Designing an antibody Fv against a chagasin domain protein

This site on the proteinase inhibitor I42 chagasin domain-containing protein mixes aromatic and aliphatic side chains with many carboxylates. The chemical problem is to cover the nonpolar surface while leaving the neighbouring charges either water or a polar partner.

Target sequence: MRVLQRACAAGAIAALFALGLTGCSGASEKVVEHTTSSVTLAPGESLVVDFGEVNATVGEEWVITNEPDPSVLEPGEQRSRYLGDDGETGAPSEVSYRFAPEGDGTTVIRFEYRFRGAVPEDAADQESAEITVTVK

Starting Fv: VH: QVQLVQSGAEVKKPGASVKVSCKASGYYFIGFWMHWVRQAPGQGLEWMGRINPLNGDTKYAPRLQDRVTMTRDTSTSTVYMELSSLRSEDTAVYYCARGILINRPSISVWGQGTTVTVSS VL: DVVMTQSPLSLPVTLGQPASISCKSSQSLVDSNGNTLLNWFQQRPGQSPRRLIYKASNRSSGVPDRFSGSGSGTDFTLKISRVEAEDVGVYYCMQYSQEPVTFGQGTRLEIK

The predicted pose of the binder on its target:
Amino acid sequence: MRVLQRACAAGAIAALFALGLTGCSGASEKVVEHTTSSVTLAPGESLVVDFGEVNATVGEEWVITNEPDPSVLEPGEQRSRYLGDDGETGAPSEVSYRFAPEGDGTTVIRFEYRFRGAVPEDAADQESAEITVTVK
Amino acid sequence: QVQLVQSGAEVKKPGASVKVSCKASGYYFIGFWMHWVRQAPGQGLEWMGRINPLNGDTKYAPRLQDRVTMTRDTSTSTVYMELSSLRSEDTAVYYCARGILINRPSISVWGQGTTVTVSS
Amino acid sequence: DVVMTQSPLSLPVTLGQPASISCKSSQSLVDSNGNTLLNWFQQRPGQSPRRLIYKASNRSSGVPDRFSGSGSGTDFTLKISRVEAEDVGVYYCMQYSQEPVTFGQGTRLEIK
Repeated sequence: MRVLQRACAAGAIAALFALGLTGCSGASEKVVEHTTSSVTLAPGESLVVDFGEVNATVGEEWVITNEPDPSVLEPGEQRSRYLGDDGETGAPSEVSYRFAPEGDGTTVIRFEYRFRGAVPEDAADQESAEITVTVK
Repeated sequence: QVQLVQSGAEVKKPGASVKVSCKASGYYFIGFWMHWVRQAPGQGLEWMGRINPLNGDTKYAPRLQDRVTMTRDTSTSTVYMELSSLRSEDTAVYYCARGILINRPSISVWGQGTTVTVSS
Repeated sequence: DVVMTQSPLSLPVTLGQPASISCKSSQSLVDSNGNTLLNWFQQRPGQSPRRLIYKASNRSSGVPDRFSGSGSGTDFTLKISRVEAEDVGVYYCMQYSQEPVTFGQGTRLEIK
């Protein structure tokens, strides 16, 4: 059974119709790319903002410059998955931020690309992201 | 300030090889890809390939991949381009050029160029 | 390969007059992040190329505001609002949306 579809919808109905999902024990997640301008979350759904490949070895990072309204979403938690083979160094990671829902509302999250701790000197290398999030 | 200083002009015979150097200064060498672009007399620009100086990984233009080798020496902040089995049509000015940050083969800053002449 | 086509290839211009250079790509240059991966370069006689415009419309540092870039998708334009003597040279568009990186043929700007 593939339970990896990020849905957690166990039917607790006392009826015989609950052939649905076995024990999805995790919160469901909605994954968007950081270039997404707006997103609406279903009740109980967490937001995951995907930044793709980021190479921390050379000093790349994406940082949150405007956290969401804490009454709407919890502060972001960064996730990363190293893409190098065993023993390899210097490969990038897949990087994302996860925001758990707190309450109904609309909030804005802002992110900034940084290189070695600062906004890149060449404007051509600068990048930012802004996402409007609605939680129902 | 960012600088890319290339080795001097070369005159070669057909069938020989040439190795051009490009010394970088004024920036974080391993954070930016280095590209090589050539320009035959009176002609436009031809991308030859690029190297990731962090780990040495390369990508070459398909037309050249059997003859071109790019390397780097991080201790001297220098990249090298070697073109083998030279032909008269390889006569060109060869440029190194720094990309934007390591995820894209964009080109921003250019070296001064190295003239390579291939003649009998 | 992405084919880049410039027009005109030769552009004689009277000093102080505007100039306009077209560049067309065989494929869209917009990436998944919405960036347009198109740069413009100027090559003055006897010199290395110099970046004028990045991401289709942004002037590089030190580039006079008489230079502007526009366009999206596959159709791009470089404009010079008032040509000066120092603008003589060859102008290239370059795509970097996919490898191999490719250039337009060049537009030679001359003062007539």

All structures and effects on binding here are a prediction model's estimates, and none has been measured. Numbering is sequential along each chain rather than by an antibody scheme. Binder residues carry VH or VL, and residues without a chain label belong to the target.

1. The step pairs VH Ile100→Thr with VH Ile102→Leu, both in CDR-H3. VH Ile100 rests against target Asp125, while VH Ile102 only grazes Glu60. The predicted effect is to improve binding over the starting design, and both replacements are kept. VH Thr100 stays against Asp125, and VH Leu102 now meets Val58. A more polar neighbour for the carboxylate or better nonpolar packing could be responsible, but the two cannot be separated.

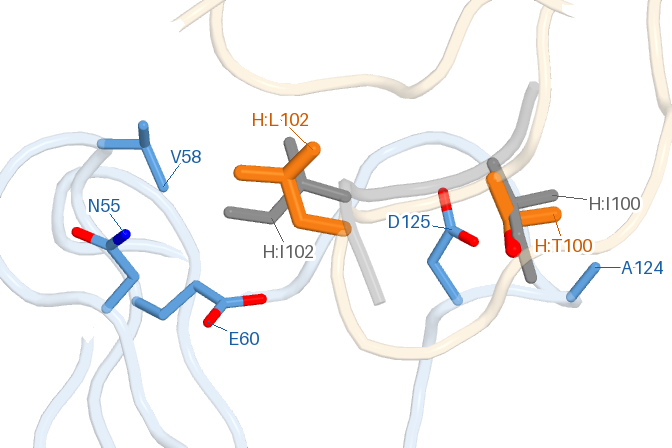
VH Ile100→Thr and VH Ile102→Leu near Val58, Glu60 and Asp125, with old side chains gray, new ones orange and target residues blue. Here and below, any dashes link polar atoms that lie close in one sampled model; the discussion ignores those that don't recur across predictions.

2. VL Leu37→Ala shortens a CDR-L1 residue that has no lasting contact with the target. Modelled binding comes out stronger than for the best design so far, so the replacement carries forward. The alanine makes no steady contact either, but CDR-H3 shifts its contacts: the VH Leu101 backbone hydrogen bonds to Asp125, VH Leu102 meets Glu127, and VH Arg104 forms a salt bridge with Glu60. VH Thr100 leaves Asp125, and VH Asn103 loses its hydrogen bond to the Glu53 backbone. The smaller side chain may give that loop room to settle.

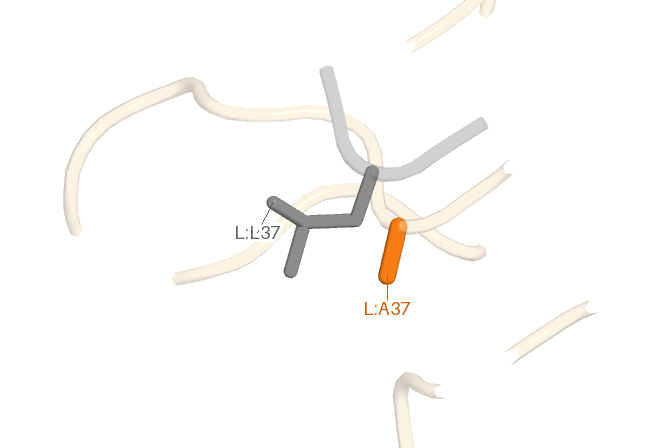
VL Leu37→Ala, with no target residue near enough to draw.

3. VH Tyr28→Leu comes with VL Lys55→Tyr. The original tyrosine covers Val58, Phe115 and Arg116, and the lysine forms a salt bridge with Glu127. The variant gives a large loss in predicted affinity and is dropped. VH Leu28 no longer reaches Val58, and VL Tyr55 merely brushes Ala124. The binder shifts, taking VH Leu102 off Tyr113 and Glu127, although VH Arg104 now pairs with that glutamate. Losing the ring, the charge or both could explain the result.

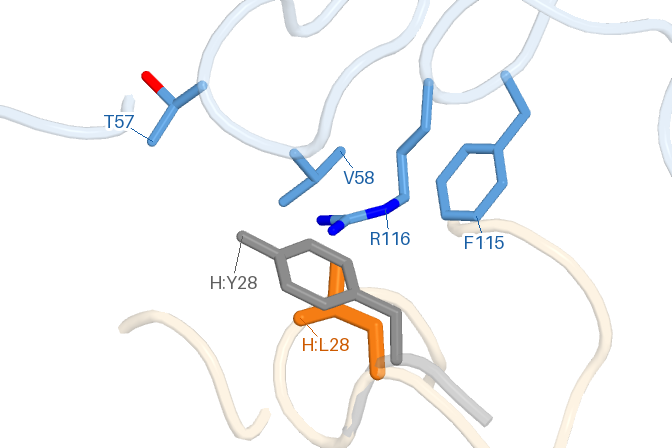
VH Tyr28→Leu beside target Thr57, Val58, Phe115 and Arg116.

4. The replacements are VL Asn33→Tyr and VL Tyr54→Ile. The asparagine skims Glu33, His34 and Thr35, and the framework tyrosine lies against Ala124. Together they do essentially nothing to predicted binding, and neither is kept. VL Tyr33 contacts His34, and VL Ile54 covers Ala123 and Ala124. Glu60 trades its salt bridge with VH Arg104 for a hydrogen bond to the VH Leu102 backbone, one of several exchanges that may cancel out.

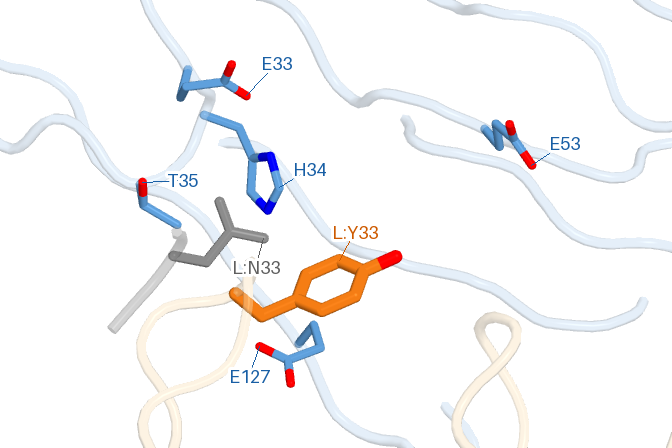
VL Asn33→Tyr with target Glu33, His34 and Thr35.

5. VH Gly31→Ala is combined with VH Pro105→Leu. The glycine, in CDR-H1, hardly reaches Val58 and Phe115, and the proline has no stable target contact. Computed binding comes out stronger than for the best design so far, and both are retained. VH Ala31 sits against Val58 and Phe115, VH Leu105 stays off the target, and the VH Leu102 backbone gains a hydrogen bond to Asp125. The methyl may fill a small gap, or removing proline may let CDR-H3 adjust.

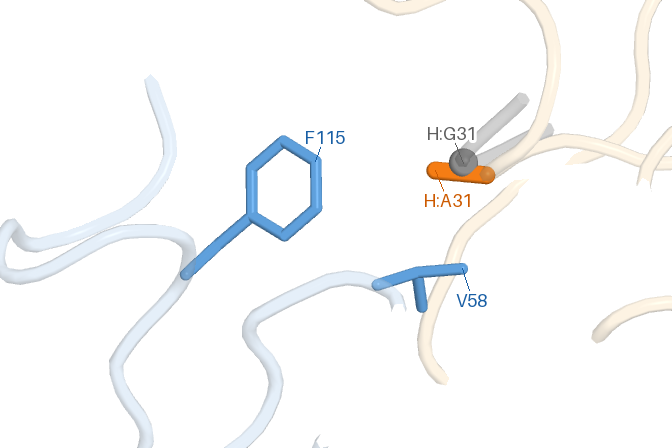
VH Gly31→Ala next to target Val58 and Phe115.

6. VH Leu102→Asp changes a side chain lying against Tyr113, Asp125 and Glu127. Predicted affinity falls sharply, so leucine stays. The aspartate preserves the backbone hydrogen bond to Asp125 but loses the side-chain packing and puts a negative charge near Glu127. VH Leu101 also loses Pro120. Repulsion and the missing nonpolar surface are the likely causes.

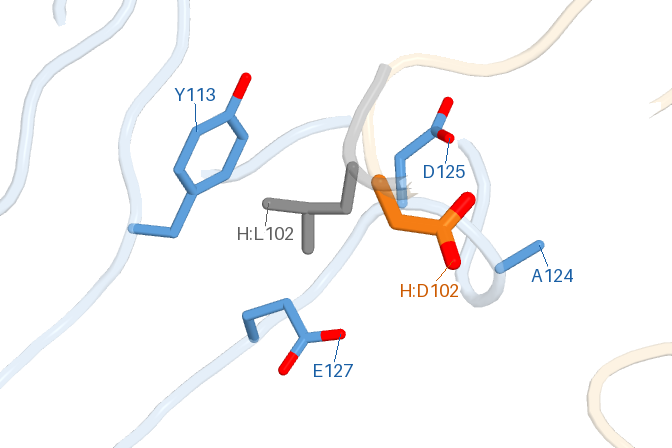
VH Leu102→Asp among target Tyr113, Ala124, Asp125 and Glu127.

7. This step makes VH Ala31→Trp and VL Asn33→Leu. The alanine touches Val58 and Phe115, while the asparagine rests on Thr35 and hydrogen bonds to it through its own backbone. The effect is to reduce predicted binding greatly, and the pair is discarded. VH Trp31 adds contacts with Asn55 and Glu60, including a hydrogen bond to the latter, but VH Phe32 comes off Phe115. VL Leu33 trades Thr35 for Glu127. The indole may crowd out existing aromatic packing, though the VL change could contribute too.

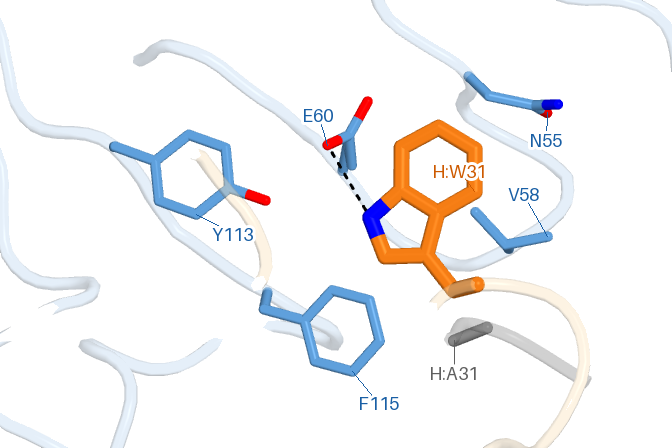
VH Ala31→Trp with target Asn55, Val58, Glu60 and Phe115.

8. VH Ala31→Thr alone alters the side chain facing Val58 and Phe115. Modelled binding comes out far weaker than for the best design so far, and alanine remains. Threonine touches the same residues, yet VH Phe32 again loses Phe115. The position probably has too little room for even a modest branched side chain.

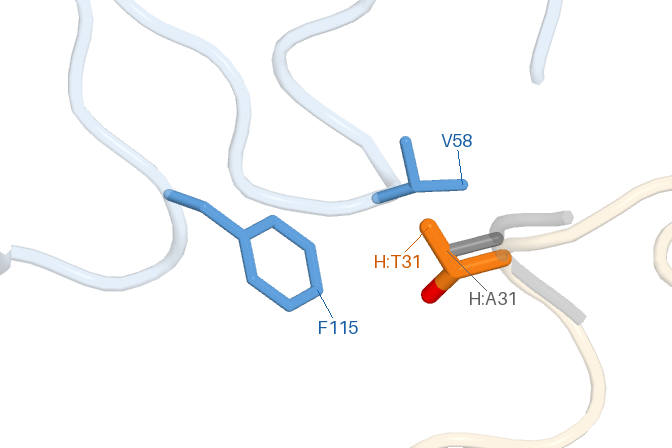
VH Ala31→Thr beside target Val58 and Phe115.

9. VL Val101→Leu enlarges a CDR-L3 residue with no persistent target contact. Predicted affinity is about level, and valine stays. The leucine does not engage the target either, which presumably explains the indifference.

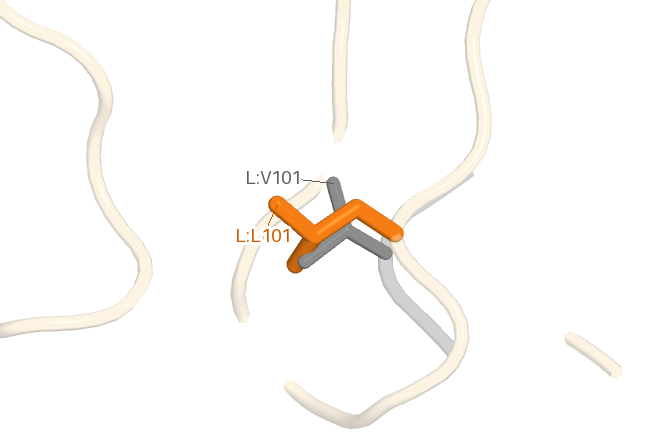
VL Val101→Leu, with no target residue within drawing distance.

10. VL Ser60→Asp adds a charge in CDR-L2, where the serine has no regular partner on the target. It leaves computed binding essentially unchanged and is not adopted. The aspartate lies near the like charge of Asp122, while VL Asn35 gains a hydrogen bond to Glu127. These may offset each other, or water may screen the repulsion.

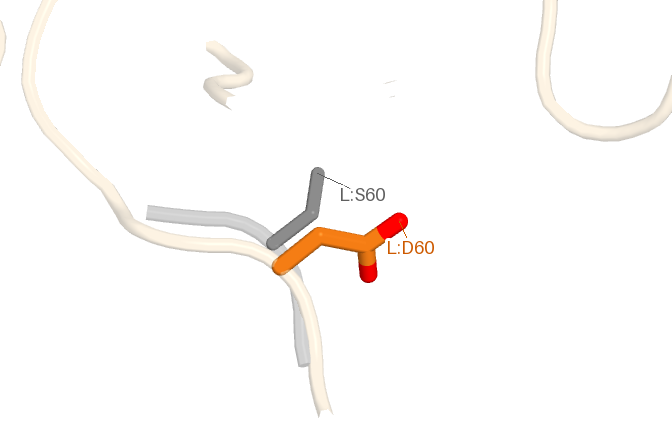
VL Ser60→Asp, with no target residue close enough to show.

11. VH Tyr28→Phe accompanies VL Ser32→His. The tyrosine lies across Val58, Phe115 and Arg116, and the serine just reaches Glu33. Predicted binding comes out about equal to the best design so far, which is left as it is. VH Phe28 keeps the same partners, and VL His32 remains marginal at Glu33. This suggests that the ring can do the packing without its hydroxyl.

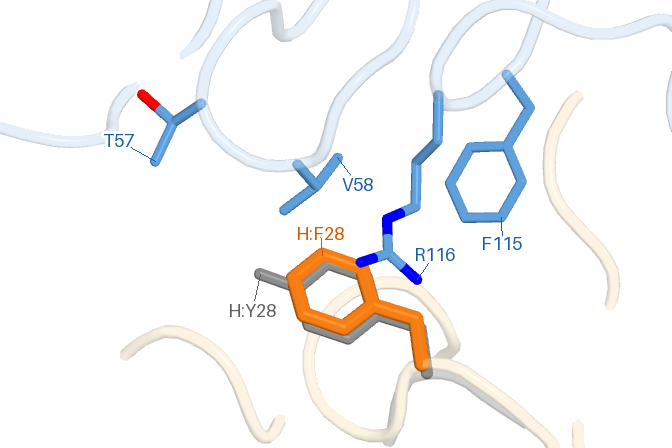
VH Tyr28→Phe near target Thr57, Val58, Phe115 and Arg116.

12. VL Tyr54→Gly removes the side chain covering the helical Ala123 and Ala124. The result is a loss in predicted affinity, so tyrosine is retained. Glycine scarcely reaches Ala124, and VH Leu101 loses both Pro120 and its backbone hydrogen bond to Asp125. New polar contacts, including a salt bridge from VL Arg51 to Asp125, do not compensate. Bulk here probably both covers the alanines and supports CDR-H3.

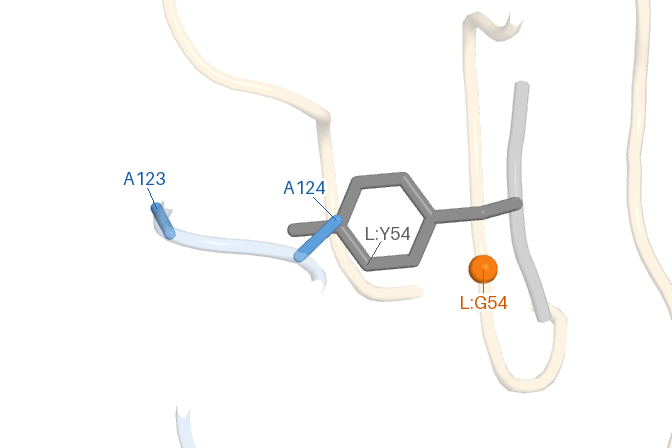
VL Tyr54→Gly opposite target Ala123 and Ala124.

13. VH Leu54→Trp is paired with VL Tyr54→Leu. The CDR-H2 leucine contacts Val58 and Gly90, and the tyrosine covers Ala123 and Ala124. The modelled effect is to reduce binding, and neither carries forward. VH Trp54 keeps Gly90 but loses Val58, while VL Leu54 still covers both alanines. The salt bridge from VL Lys55 to Glu127 also disappears, as does the VH Leu101 contact with Pro120. A poorly fitting tryptophan is plausible, but either replacement could be responsible.

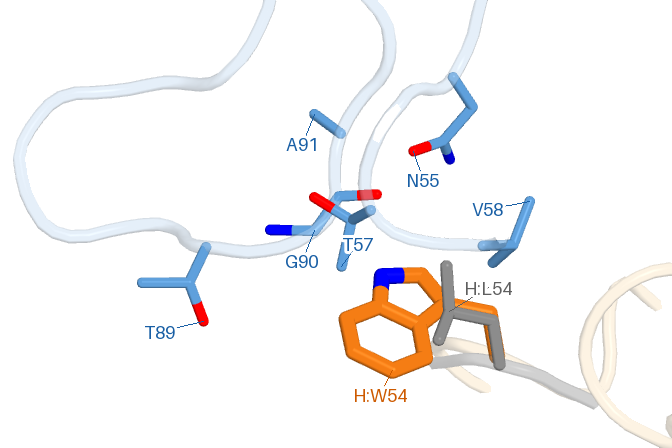
VH Leu54→Trp near target Thr57, Val58 and Gly90.

14. VH Ala31→Gly and VL Asn33→Lys change the methyl against Val58 and Phe115 and the asparagine at Thr35. Expected binding comes out about equal to the best design so far, and the pair is not kept. VH Gly31 makes only light contact, while VL Lys33 meets His34 and hydrogen bonds to the Phe51 backbone. VL Lys55 loses its salt bridge with Glu127. Either the new lysine offsets these losses, or they cost little.

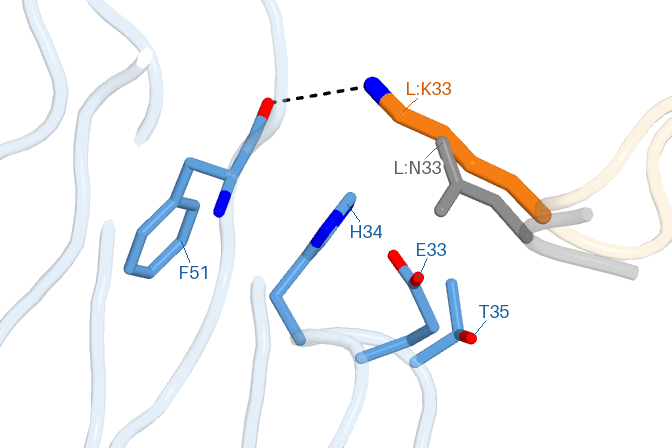
VL Asn33→Lys with target Glu33, His34, Thr35 and Phe51.

The best design overall is the one from step 5, which is predicted to bind far better than the start. It carries VH Gly31→Ala, VH Ile100→Thr, VH Ile102→Leu, VH Pro105→Leu and VL Leu37→Ala.

Final Fv: VH: QVQLVQSGAEVKKPGASVKVSCKASGYYFIAFWMHWVRQAPGQGLEWMGRINPLNGDTKYAPRLQDRVTMTRDTSTSTVYMELSSLRSEDTAVYYCARGTLLNRLSISVWGQGTTVTVSS VL: DVVMTQSPLSLPVTLGQPASISCKSSQSLVDSNGNTALNWFQQRPGQSPRRLIYKASNRSSGVPDRFSGSGSGTDFTLKISRVEAEDVGVYYCMQYSQEPVTFGQGTRLEIK

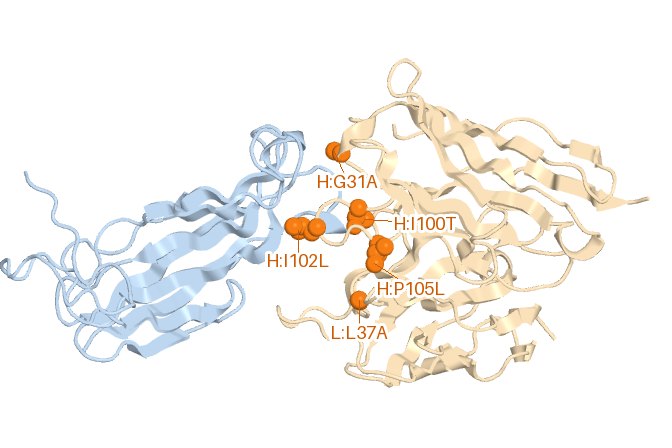
The final complex, with the target pale blue, the binder pale orange and side chains that differ from the start as orange spheres.

The predictions favor close nonpolar coverage of target Val58 and Phe115, supplied by aromatic rings at VH 28 and VH 32, leucine at VH 54, and a very small residue at VH 31. In CDR-H3, VH Leu101 and VH Leu102 cover Tyr113 while their backbones hydrogen bond to Asp125. A small side chain at VL 37 appears to help this loop indirectly, and a substantial hydrophobic one at VL 54 suits Ala123 and Ala124. Around these patches, the modelled salt bridges join VH Arg104 to Glu53, VL Arg51 to Asp122 and VL Lys55 to Glu127, although no step isolates their value.

The same predictions argue against anything larger than alanine at VH 31, a carboxylate at VH 102, and removing the side chain at VL 54. They also caution against added contacts that come at the expense of VH Phe32 resting on Phe115.